Mutating a nanobody against a putative zinc ribbon protein

A phenylalanine at the end of a helix, flanked by methionine and leucine side chains, marked the surface at which this nanobody was directed. The target was a putative zinc ribbon domain-containing protein from unclassified Bacteroidota. All structures and binding effects described here were computed, not measured, and may be mistaken.

Target sequence: MEKQICQSCGITLTEENKGLNADKSQNEEYCHYCFNYGEFTEPKMTLDLQIKKLSEMAISNFNLSEDEALTMAKKTLPKLKRWQH

Starting nanobody sequence: QVQLQESGGGSVQPGGSLTLSCAASGYTKGFFISGWFRQAPGKENEGVAAILVGVGTATYADSVKGRFTISRDNAKDTVYLRMNSLKPEDTAIYYCASVKKPSVDSSDLLYWGQGTQVTVSS

Structure prediction before any mutation:
Amino acid sequence: MEKQICQSCGITLTEENKGLNADKSQNEEYCHYCFNYGEFTEPKMTLDLQIKKLSEMAISNFNLSEDEALTMAKKTLPKLKRWQH
Amino acid sequence: QVQLQESGGGSVQPGGSLTLSCAASGYTKGFFISGWFRQAPGKENEGVAAILVGVGTATYADSVKGRFTISRDNAKDTVYLRMNSLKPEDTAIYYCASVKKPSVDSSDLLYWGQGTQVTVSS
């Protein structure tokens, strides 16, 4: 089953977690953790910082090694629209 | 209330296979990361595998690479751990866990299952 994913963090988009455009309509590309009211919630976030953030979550929450966590993040995040040039 | 329930544990001979399931129930959907831990008697909790639920990217501990596969079925809100080529060292209670939120600032949205026993006896 194909579902839309947040193009900033990779979470599955649901009716509950979609971000809002400036006109308060639902954004179809970003979740509300990353994007709200037409703006990114962390506008200074970079790909490298997002990789670090995801890696830290995997280490702290799932007891994975740094190498395992970085591999997962580096395979995923660069492919998302927000991080492509 | 979000609840995670593991199933699929049991006893097998070395070389056998088992598939564990972790079903989520409640009103919450759209987990960010889900994964499996295990705890053998007298040992600390060991991370086994994790998956980014939306995109499907997975990672594994070195001790299980090539033998275990984590996957998900988002339509059923279920995560699986397929375990092949089981060894006595894999004997443990296996727990699933899920993080709902893509933020390190709030780990209070980490949900745990109750655990399921896997026993690999020679």
């Amino acid at each position: 089953m194909e579902k839309q994913i947040c193009q900033s963090c990779g979470i599955t988009l649901t009716e509950e977690n979609k971000g809002l455009n400036a006109d308060k309509s639902q954004n179809e590309e970003y979740c509300h953790y990353c994007f709200n009211y037409g703006e990114f919630t962390e506008p200074k976030m970079t790909l490298d910082l997002q990789i670090k953030k995801l890696s830290e979550m995997a280490i702290s929450n799932f007891n994975l090694s740094e190498d395992e966590a970085l591999t997962m993040a580096k395979k995923t995040l660069p492919k998302l629209k927000r991080w492509q040039h | 209330q979000v609840q995670l329930q593991e199933s699929g544990g049991g006893s097998v001979q070395p070389g056998g296979s088992l598939t564990l399931s972790c079903a989520a129930s409640g009103y919450t959907k759209g987990f960010f990361i889900s994964g499996w831990f295990r705890q053998a008697p007298g040992k600390e909790n060991e991370g086994v595998a994790a998956i980014l639920v939306g995109v499907g990217t997975a990672t594994y501990a070195d001790s299980v690479k090539g033998r275990f596969t984590i996957s998900r079925d988002n339509a059923k809100d279920t995560v699986y751990l397929r375990m092949n080529s089981l060894k006595p060292e894999d004997t443990a209670i296996y727990y699933c866990a899920s993080v709902k939120k893509p933020s390190v600032d709030s780990s209070d949205l980490l949900y745990w299952g109750q655990g399921t026993q896997v026993t690999v006896s020679s």

Residues were numbered sequentially along each chain, not by an antibody scheme. In the starting model, the binder's CDR1 loop set Phe32 against target Cys9, Ile11, Leu54 and Met57, and Ile33 against target Met57 and Phe62. CDR2 covered target Glu68, Met72 and Thr76, while CDR3 reached target Tyr33, Lys53 and Asn61. Each round made one mutation in the best design so far.

The first round changed binder Leu110 to Met in CDR3, where the leucine only grazed target Asn61. Compared with the starting design, the mutant showed no change in predicted affinity and was set aside. The methionine lay against target Asn61 and Phe62, and binder Thr59 and Lys65 gained polar contacts with target Glu68. Losses elsewhere, including contacts with target Ile5 and Lys75, may have offset these gains.

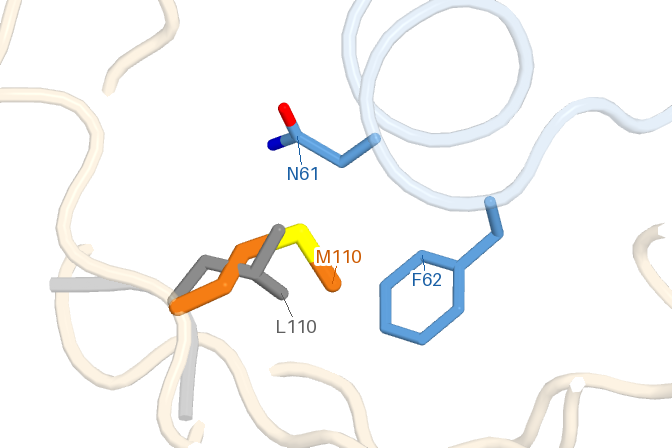
Leu110 to Met beside target Asn61 and Phe62, with the old side chain in gray, the new one in orange and target residues in blue. Dashes in these pictures mark polar contacts in a single prediction; the text counts only contacts that most of the models share.

Round 2 changed Ser98 to Val, at a CDR3 position with no lasting target contact. The modelled interface was plausibly as stable as before, and the serine stayed. Valine made no steady contact either, which probably explained its lack of effect.

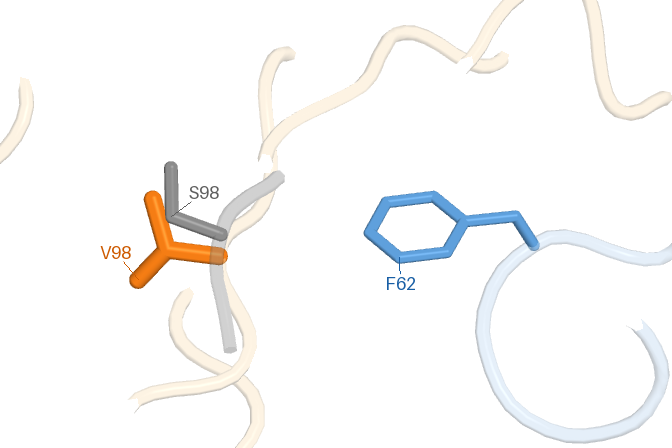
Ser98 to Val, shown with target Phe62.

In round 3, the mutation was Gly35 to Ser in CDR1, where the glycine just brushed target Phe62. Predicted affinity was maintained, and the mutation was not kept. Both the serine and binder Ala97 now rested against that ring, but these small side chains apparently added too little to matter.

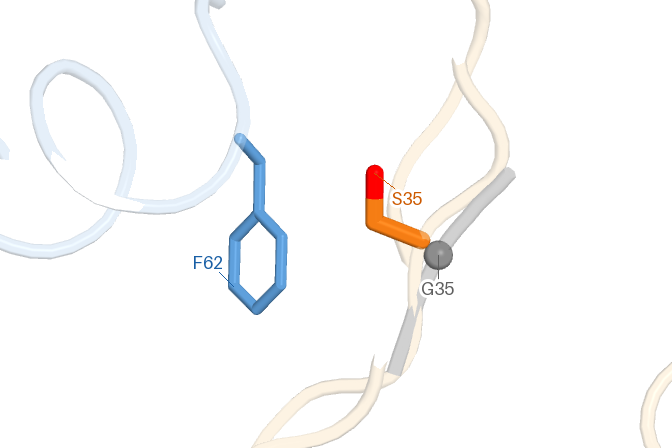
Gly35 to Ser next to target Phe62.

Round 4 reversed a charge in CDR3, changing Lys101 to Asp where the lysine leaned on target Tyr33. The binder was predicted to end up binding about as well as before, so the lysine remained. Aspartate still met the tyrosine, suggesting that this contact did not depend on a positive charge. Elsewhere, binder Lys29 reached target Glu16 and Asn17, while binder Val104 left target Lys53.

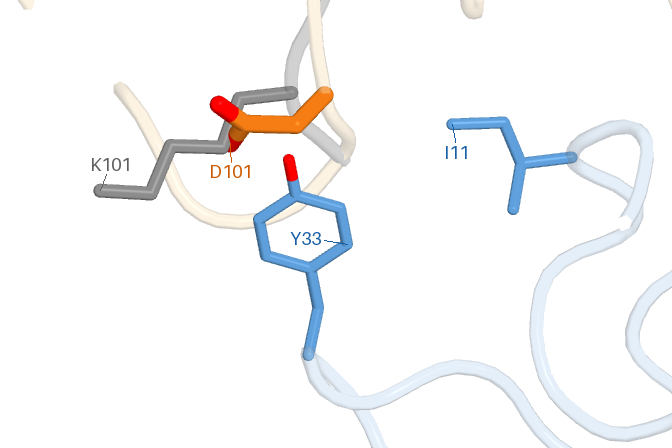
Lys101 to Asp with target Ile11 and Tyr33.

Round 5 returned to the binder leucine that skimmed target Asn61, changing Leu110 to Ile. With this mutation in the sequence, affinity was expected to be unchanged, and it was not carried forward. Isoleucine made fuller contact with the asparagine, and binder Ile33 shifted from target Met57 to Ala58. Pressing a hydrocarbon against a polar amide probably offered little reward.

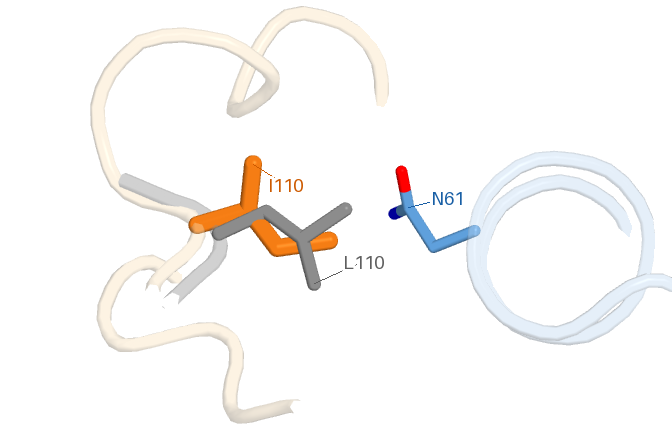
Leu110 to Ile beside target Asn61.

Round 6 changed Ser103 to Ala in CDR3, at the fringe of target Lys53 and Met57. Against the best design so far, the mutant showed no change in computed affinity and was dropped. Alanine was just as peripheral, implying that the serine hydroxyl had contributed little.

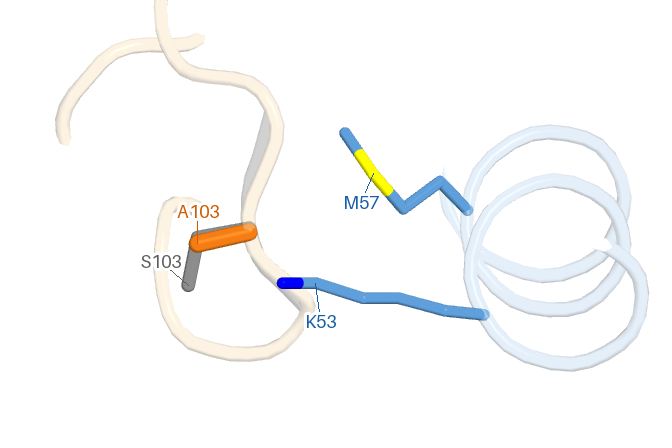
Ser103 to Ala near target Lys53 and Met57.

Round 7 changed the same loosely engaged binder residue, Ser103, to Arg. The predicted interface was plausibly as stable as before, and serine was retained. Despite its length, arginine only brushed target Tyr33, Lys53 and Met57. A position that accepted both a small side chain and a large charged one most likely faced solvent.

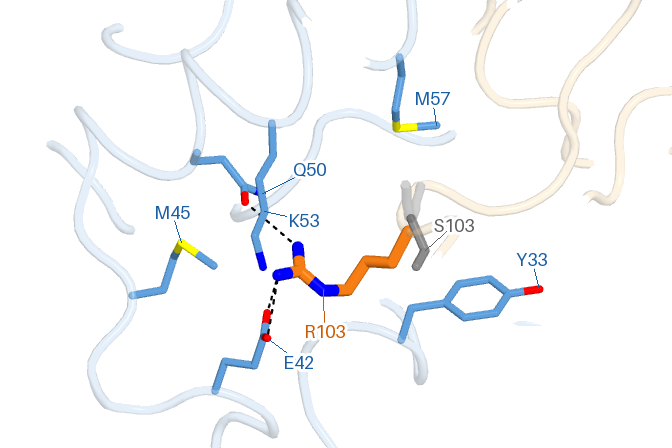
Ser103 to Arg with target residues including Tyr33, Lys53 and Met57.

Round 8 changed Leu52 to Ile in CDR2, where the leucine nestled among target Leu54, Met72 and Thr76. Modelled affinity held steady, and the leucine stayed. Isoleucine kept target Met72 and Thr76 but lost Leu54, and binder Val55 parted from target Ile5. A nonpolar side chain of the same size seemed sufficient, even with different branching.

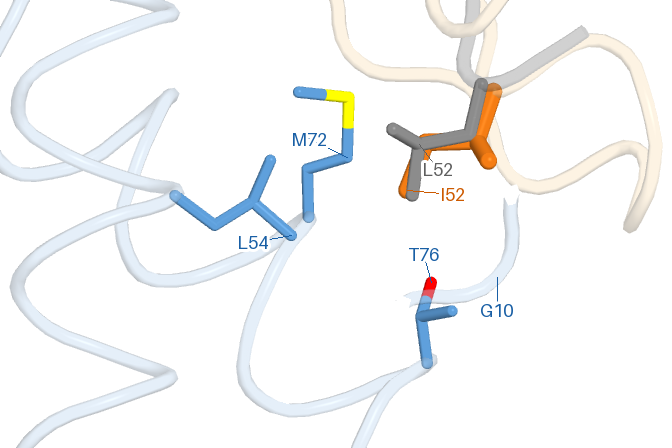
Leu52 to Ile among target Gly10, Leu54, Met72 and Thr76.

In round 9, the mutation was Val99 to Ile, at a CDR3 residue resting on target Asn61 and Phe62. The binder came out with about the same predicted binding, and valine was kept. Isoleucine held those contacts and extended to target Met57, but binder Ile33 lost its own contact with that methionine. One side chain may simply have taken over from another.

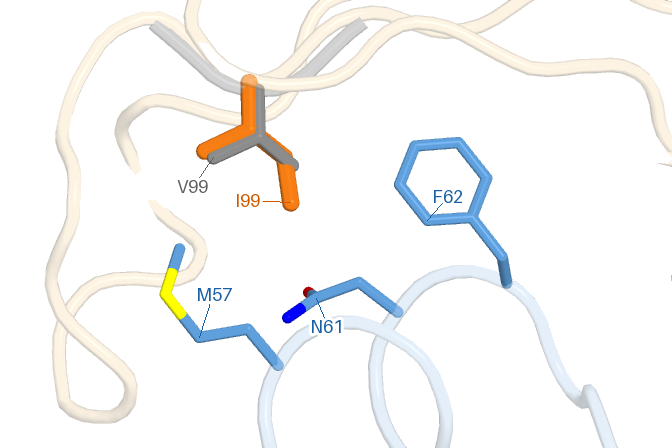
Val99 to Ile with target Met57, Asn61 and Phe62.

Round 10 changed Gly54 to His in CDR2, where the glycine made glancing contact with target Ile5, Gly10 and Thr12. Once histidine was in the sequence, predicted affinity was far lower, and the mutation was rejected. The ring lay against target Gln4 and Ile5, and binder Phe31 gained a backbone hydrogen bond to target Thr12. However, binder Phe32, Val55 and Val104 lost their contacts with target Cys9, Ile5 and Lys53, respectively. Glycine takes little room and permits unusual backbone angles, so replacing it probably disturbed the seating of several loops.

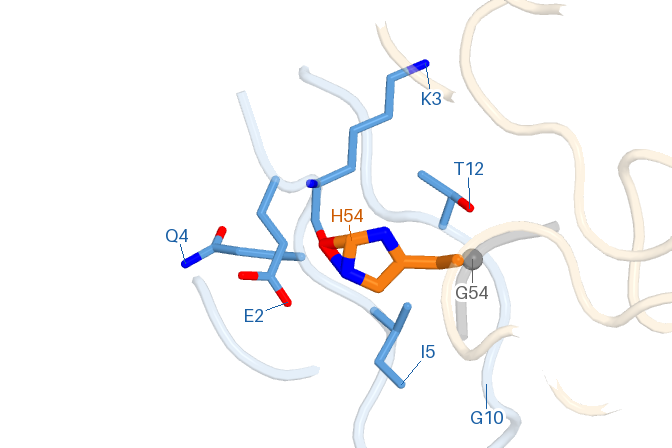
Gly54 to His with target residues including Gln4, Ile5, Gly10 and Thr12.

Round 11 changed Phe31 to Tyr in CDR1, where the ring scarcely reached target Ile11. Relative to the best design so far, the mutant showed no change in predicted affinity and was not adopted. Tyrosine was equally remote, and its hydroxyl apparently found no partner on the target.

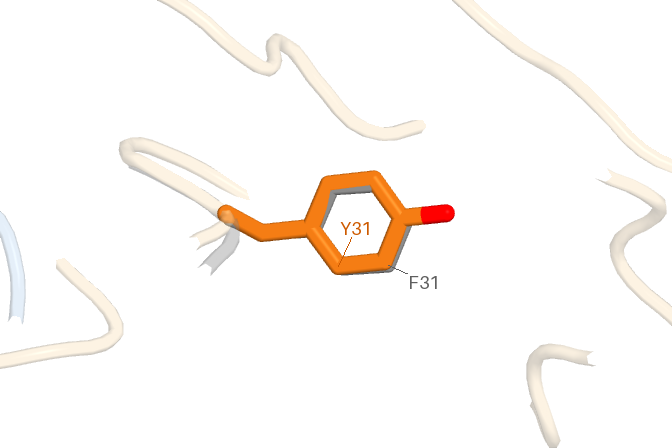
Phe31 to Tyr, with no target residue near enough to be drawn.

Round 12 changed Ser107 to His at a CDR3 position without steady target contact. The computed interface was plausibly no more or less stable, leaving the starting sequence as the best design so far. Histidine also failed to engage the target, presumably because the position lay outside the interface.

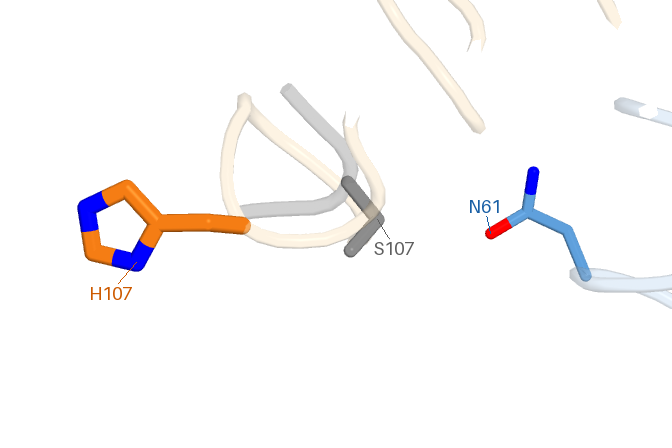
Ser107 to His, shown with target Asn61.

Round 13 changed Thr59 to Phe in CDR2. The threonine had touched target Glu68 and Met72 and formed a hydrogen bond to the Glu68 backbone. Predicted affinity increased, and the mutant became the best design so far. Phenylalanine gave up the hydrogen bond but kept both neighbours and also reached target Ala58 and Leu64. Target Glu68 meanwhile gained a salt bridge with binder Lys65 and lost a hydrogen bond from the backbone of binder Asp62. Covering a nonpolar patch beyond the reach of threonine likely outweighed the lost bonds.

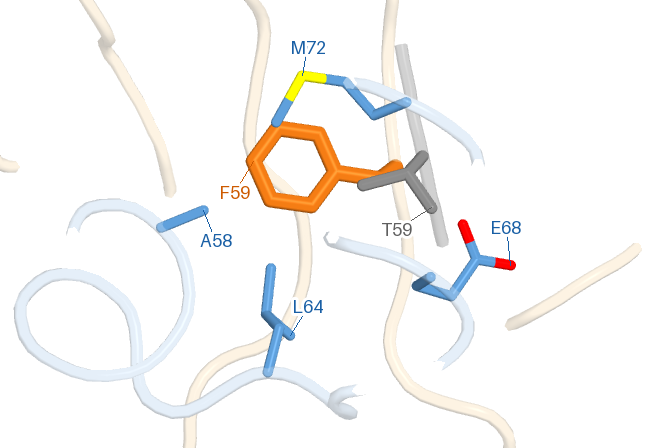
Thr59 to Phe among target Ala58, Leu64, Glu68 and Met72.

On that background, round 14 changed binder Leu52 to Tyr, replacing the leucine that met target Leu54, Met72 and Thr76. The binder was predicted to end up binding far worse, and the mutation was discarded. Tyrosine retained target Met72 and Thr76 and lost Leu54. Isoleucine had lost that same contact without penalty, so the likelier cause was a bulky ring or polar hydroxyl in a space suited to a smaller aliphatic group.

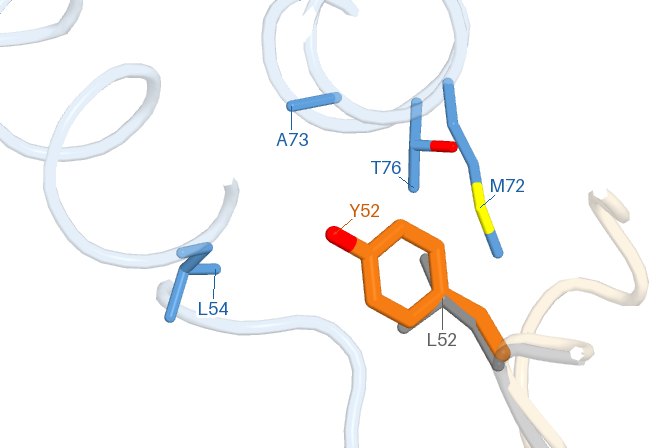
Leu52 to Tyr among target Leu54, Met72, Ala73 and Thr76.

Round 15 changed Ala50 to Trp in CDR2, where the alanine sat against target Phe62. With tryptophan in place, affinity was expected to be much lower, so alanine was retained. The tryptophan contacted target Phe62 and Leu64 and formed a hydrogen bond to the Phe62 backbone. Yet binder Phe59 lost target Ala58, binder Thr57 lost target Met72, and the salt bridge to target Glu68 broke. The large indole probably made its own contacts by wedging its neighbours away from theirs.

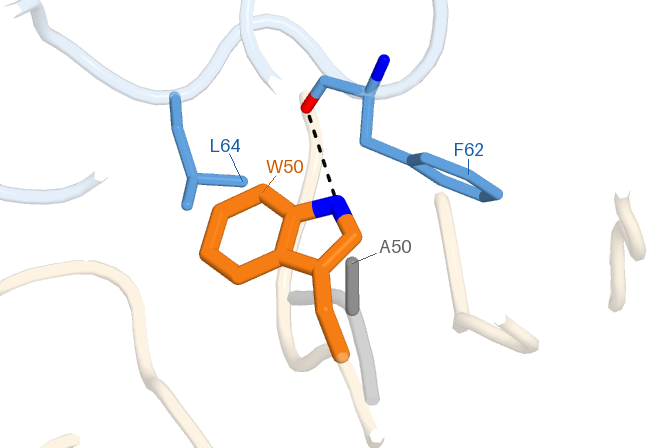
Ala50 to Trp beside target Phe62 and Leu64.

Round 16 repeated Leu110 to Met, now in the binder carrying Phe59, where the leucine lightly touched target Asn61 and Phe62. Compared with the best design so far, the mutant showed a gain in predicted affinity and was carried forward. Methionine settled against both residues, as a flexible side chain with a sulfur suited to aromatic rings might. It had done the same in the first round without benefit, so those contacts alone did not explain the gain. This time nothing was lost elsewhere, perhaps because Phe59 had steadied the binder.

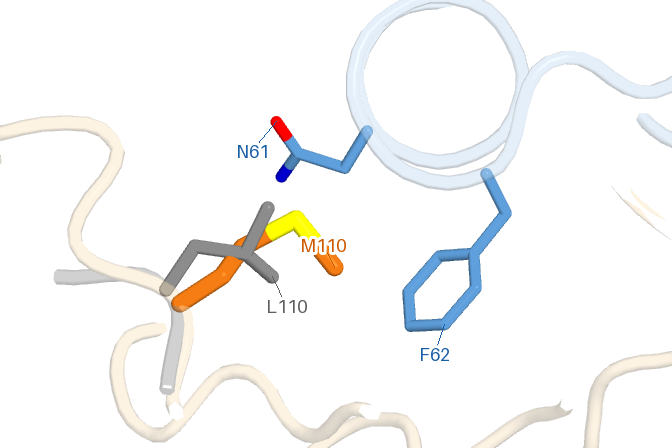
Leu110 to Met with target Asn61 and Phe62.

Round 17 changed binder Phe59 to Met, replacing the ring that covered target Ala58, Leu64, Glu68 and Met72. The modelled interface was plausibly more stable, and this became the best design so far. Methionine touched the same residues, while binder Lys65 lay less closely against target Glu68 but kept its salt bridge. The contacts gave no clear reason for the gain, though a flexible chain may have fitted the patch more comfortably than a rigid ring.

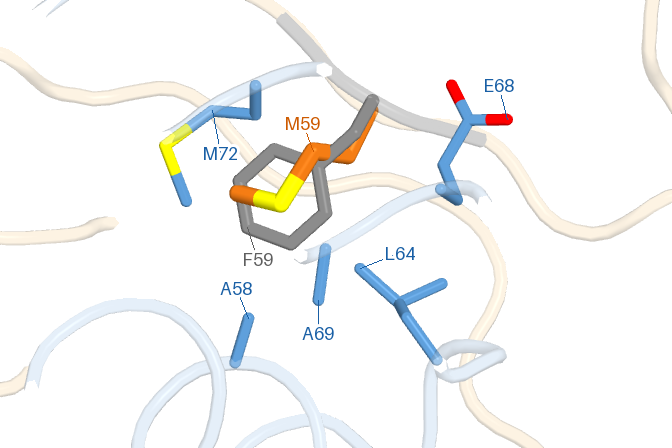
Phe59 to Met among target Ala58, Leu64, Glu68, Ala69 and Met72.

Round 18 changed Gly30 to Ile in CDR1, where the glycine lay at the edge of target Ile11 and Thr14. Computed affinity was maintained, and the glycine stayed. Isoleucine made firmer contact with both residues, but at the rim of the site this may have only repaid the cost of replacing a loop glycine.

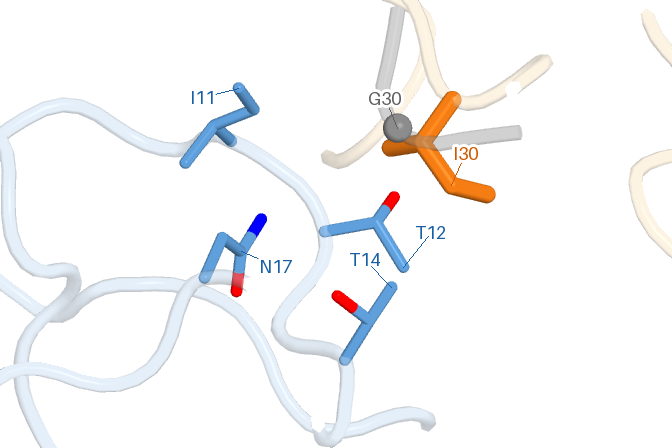
Gly30 to Ile near target Ile11, Thr12, Thr14 and Asn17.

Round 19 changed binder Lys101 to Glu, replacing the side chain that lay along target Tyr33. The binder was expected to bind about as well as before, and the mutation was left out. Glutamate preserved the tyrosine contact as aspartate had, again suggesting that charge mattered little there.

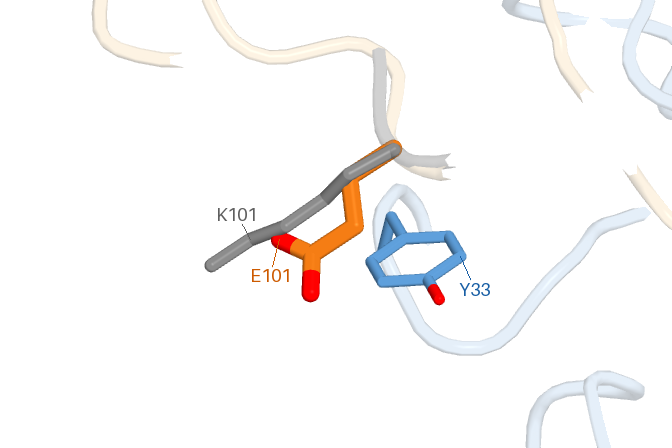
Lys101 to Glu beside target Tyr33.

The best design overall came from round 17 and differed from the start by Thr59 to Met and Leu110 to Met. It was predicted to bind far better than the starting nanobody, and its interface was modelled with confidence.

Final nanobody sequence: QVQLQESGGGSVQPGGSLTLSCAASGYTKGFFISGWFRQAPGKENEGVAAILVGVGTAMYADSVKGRFTISRDNAKDTVYLRMNSLKPEDTAIYYCASVKKPSVDSSDLMYWGQGTQVTVSS

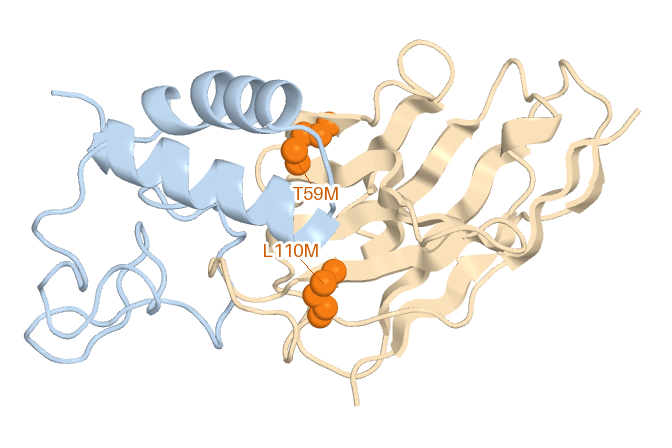
The whole final complex, with the target in pale blue, the binder in pale orange and binder Met59 and Met110 as orange spheres.

Taken together, the predictions favored a binder that covered the target's nonpolar surface around Phe62 without crowding it. Binder position 59 did best with a hydrophobic side chain long enough to reach target Ala58 and Leu64, with methionine ahead of phenylalanine and both ahead of threonine. Methionine at binder position 110, against target Asn61 and Phe62, helped only after that patch was covered. Binder positions 52 and 99 suited medium aliphatic side chains. The rest of the modelled interface included the binder's nonpolar Phe32, Ile33, Phe37, Val55, Pro102 and Val104, a hydrogen bond from binder Thr57 to target Thr76, and a salt bridge from binder Lys65 to target Glu68, although none of these residues was mutated.

The predictions gave no reward for reversing the charge at binder position 101 or for the changes tried at peripheral positions such as 30, 31, 103 and 107. They favored keeping binder Ala50 and Gly54 small, and they weighed most heavily against large rings at CDR2 positions 50, 52 and 54, even where a ring made new contacts of its own.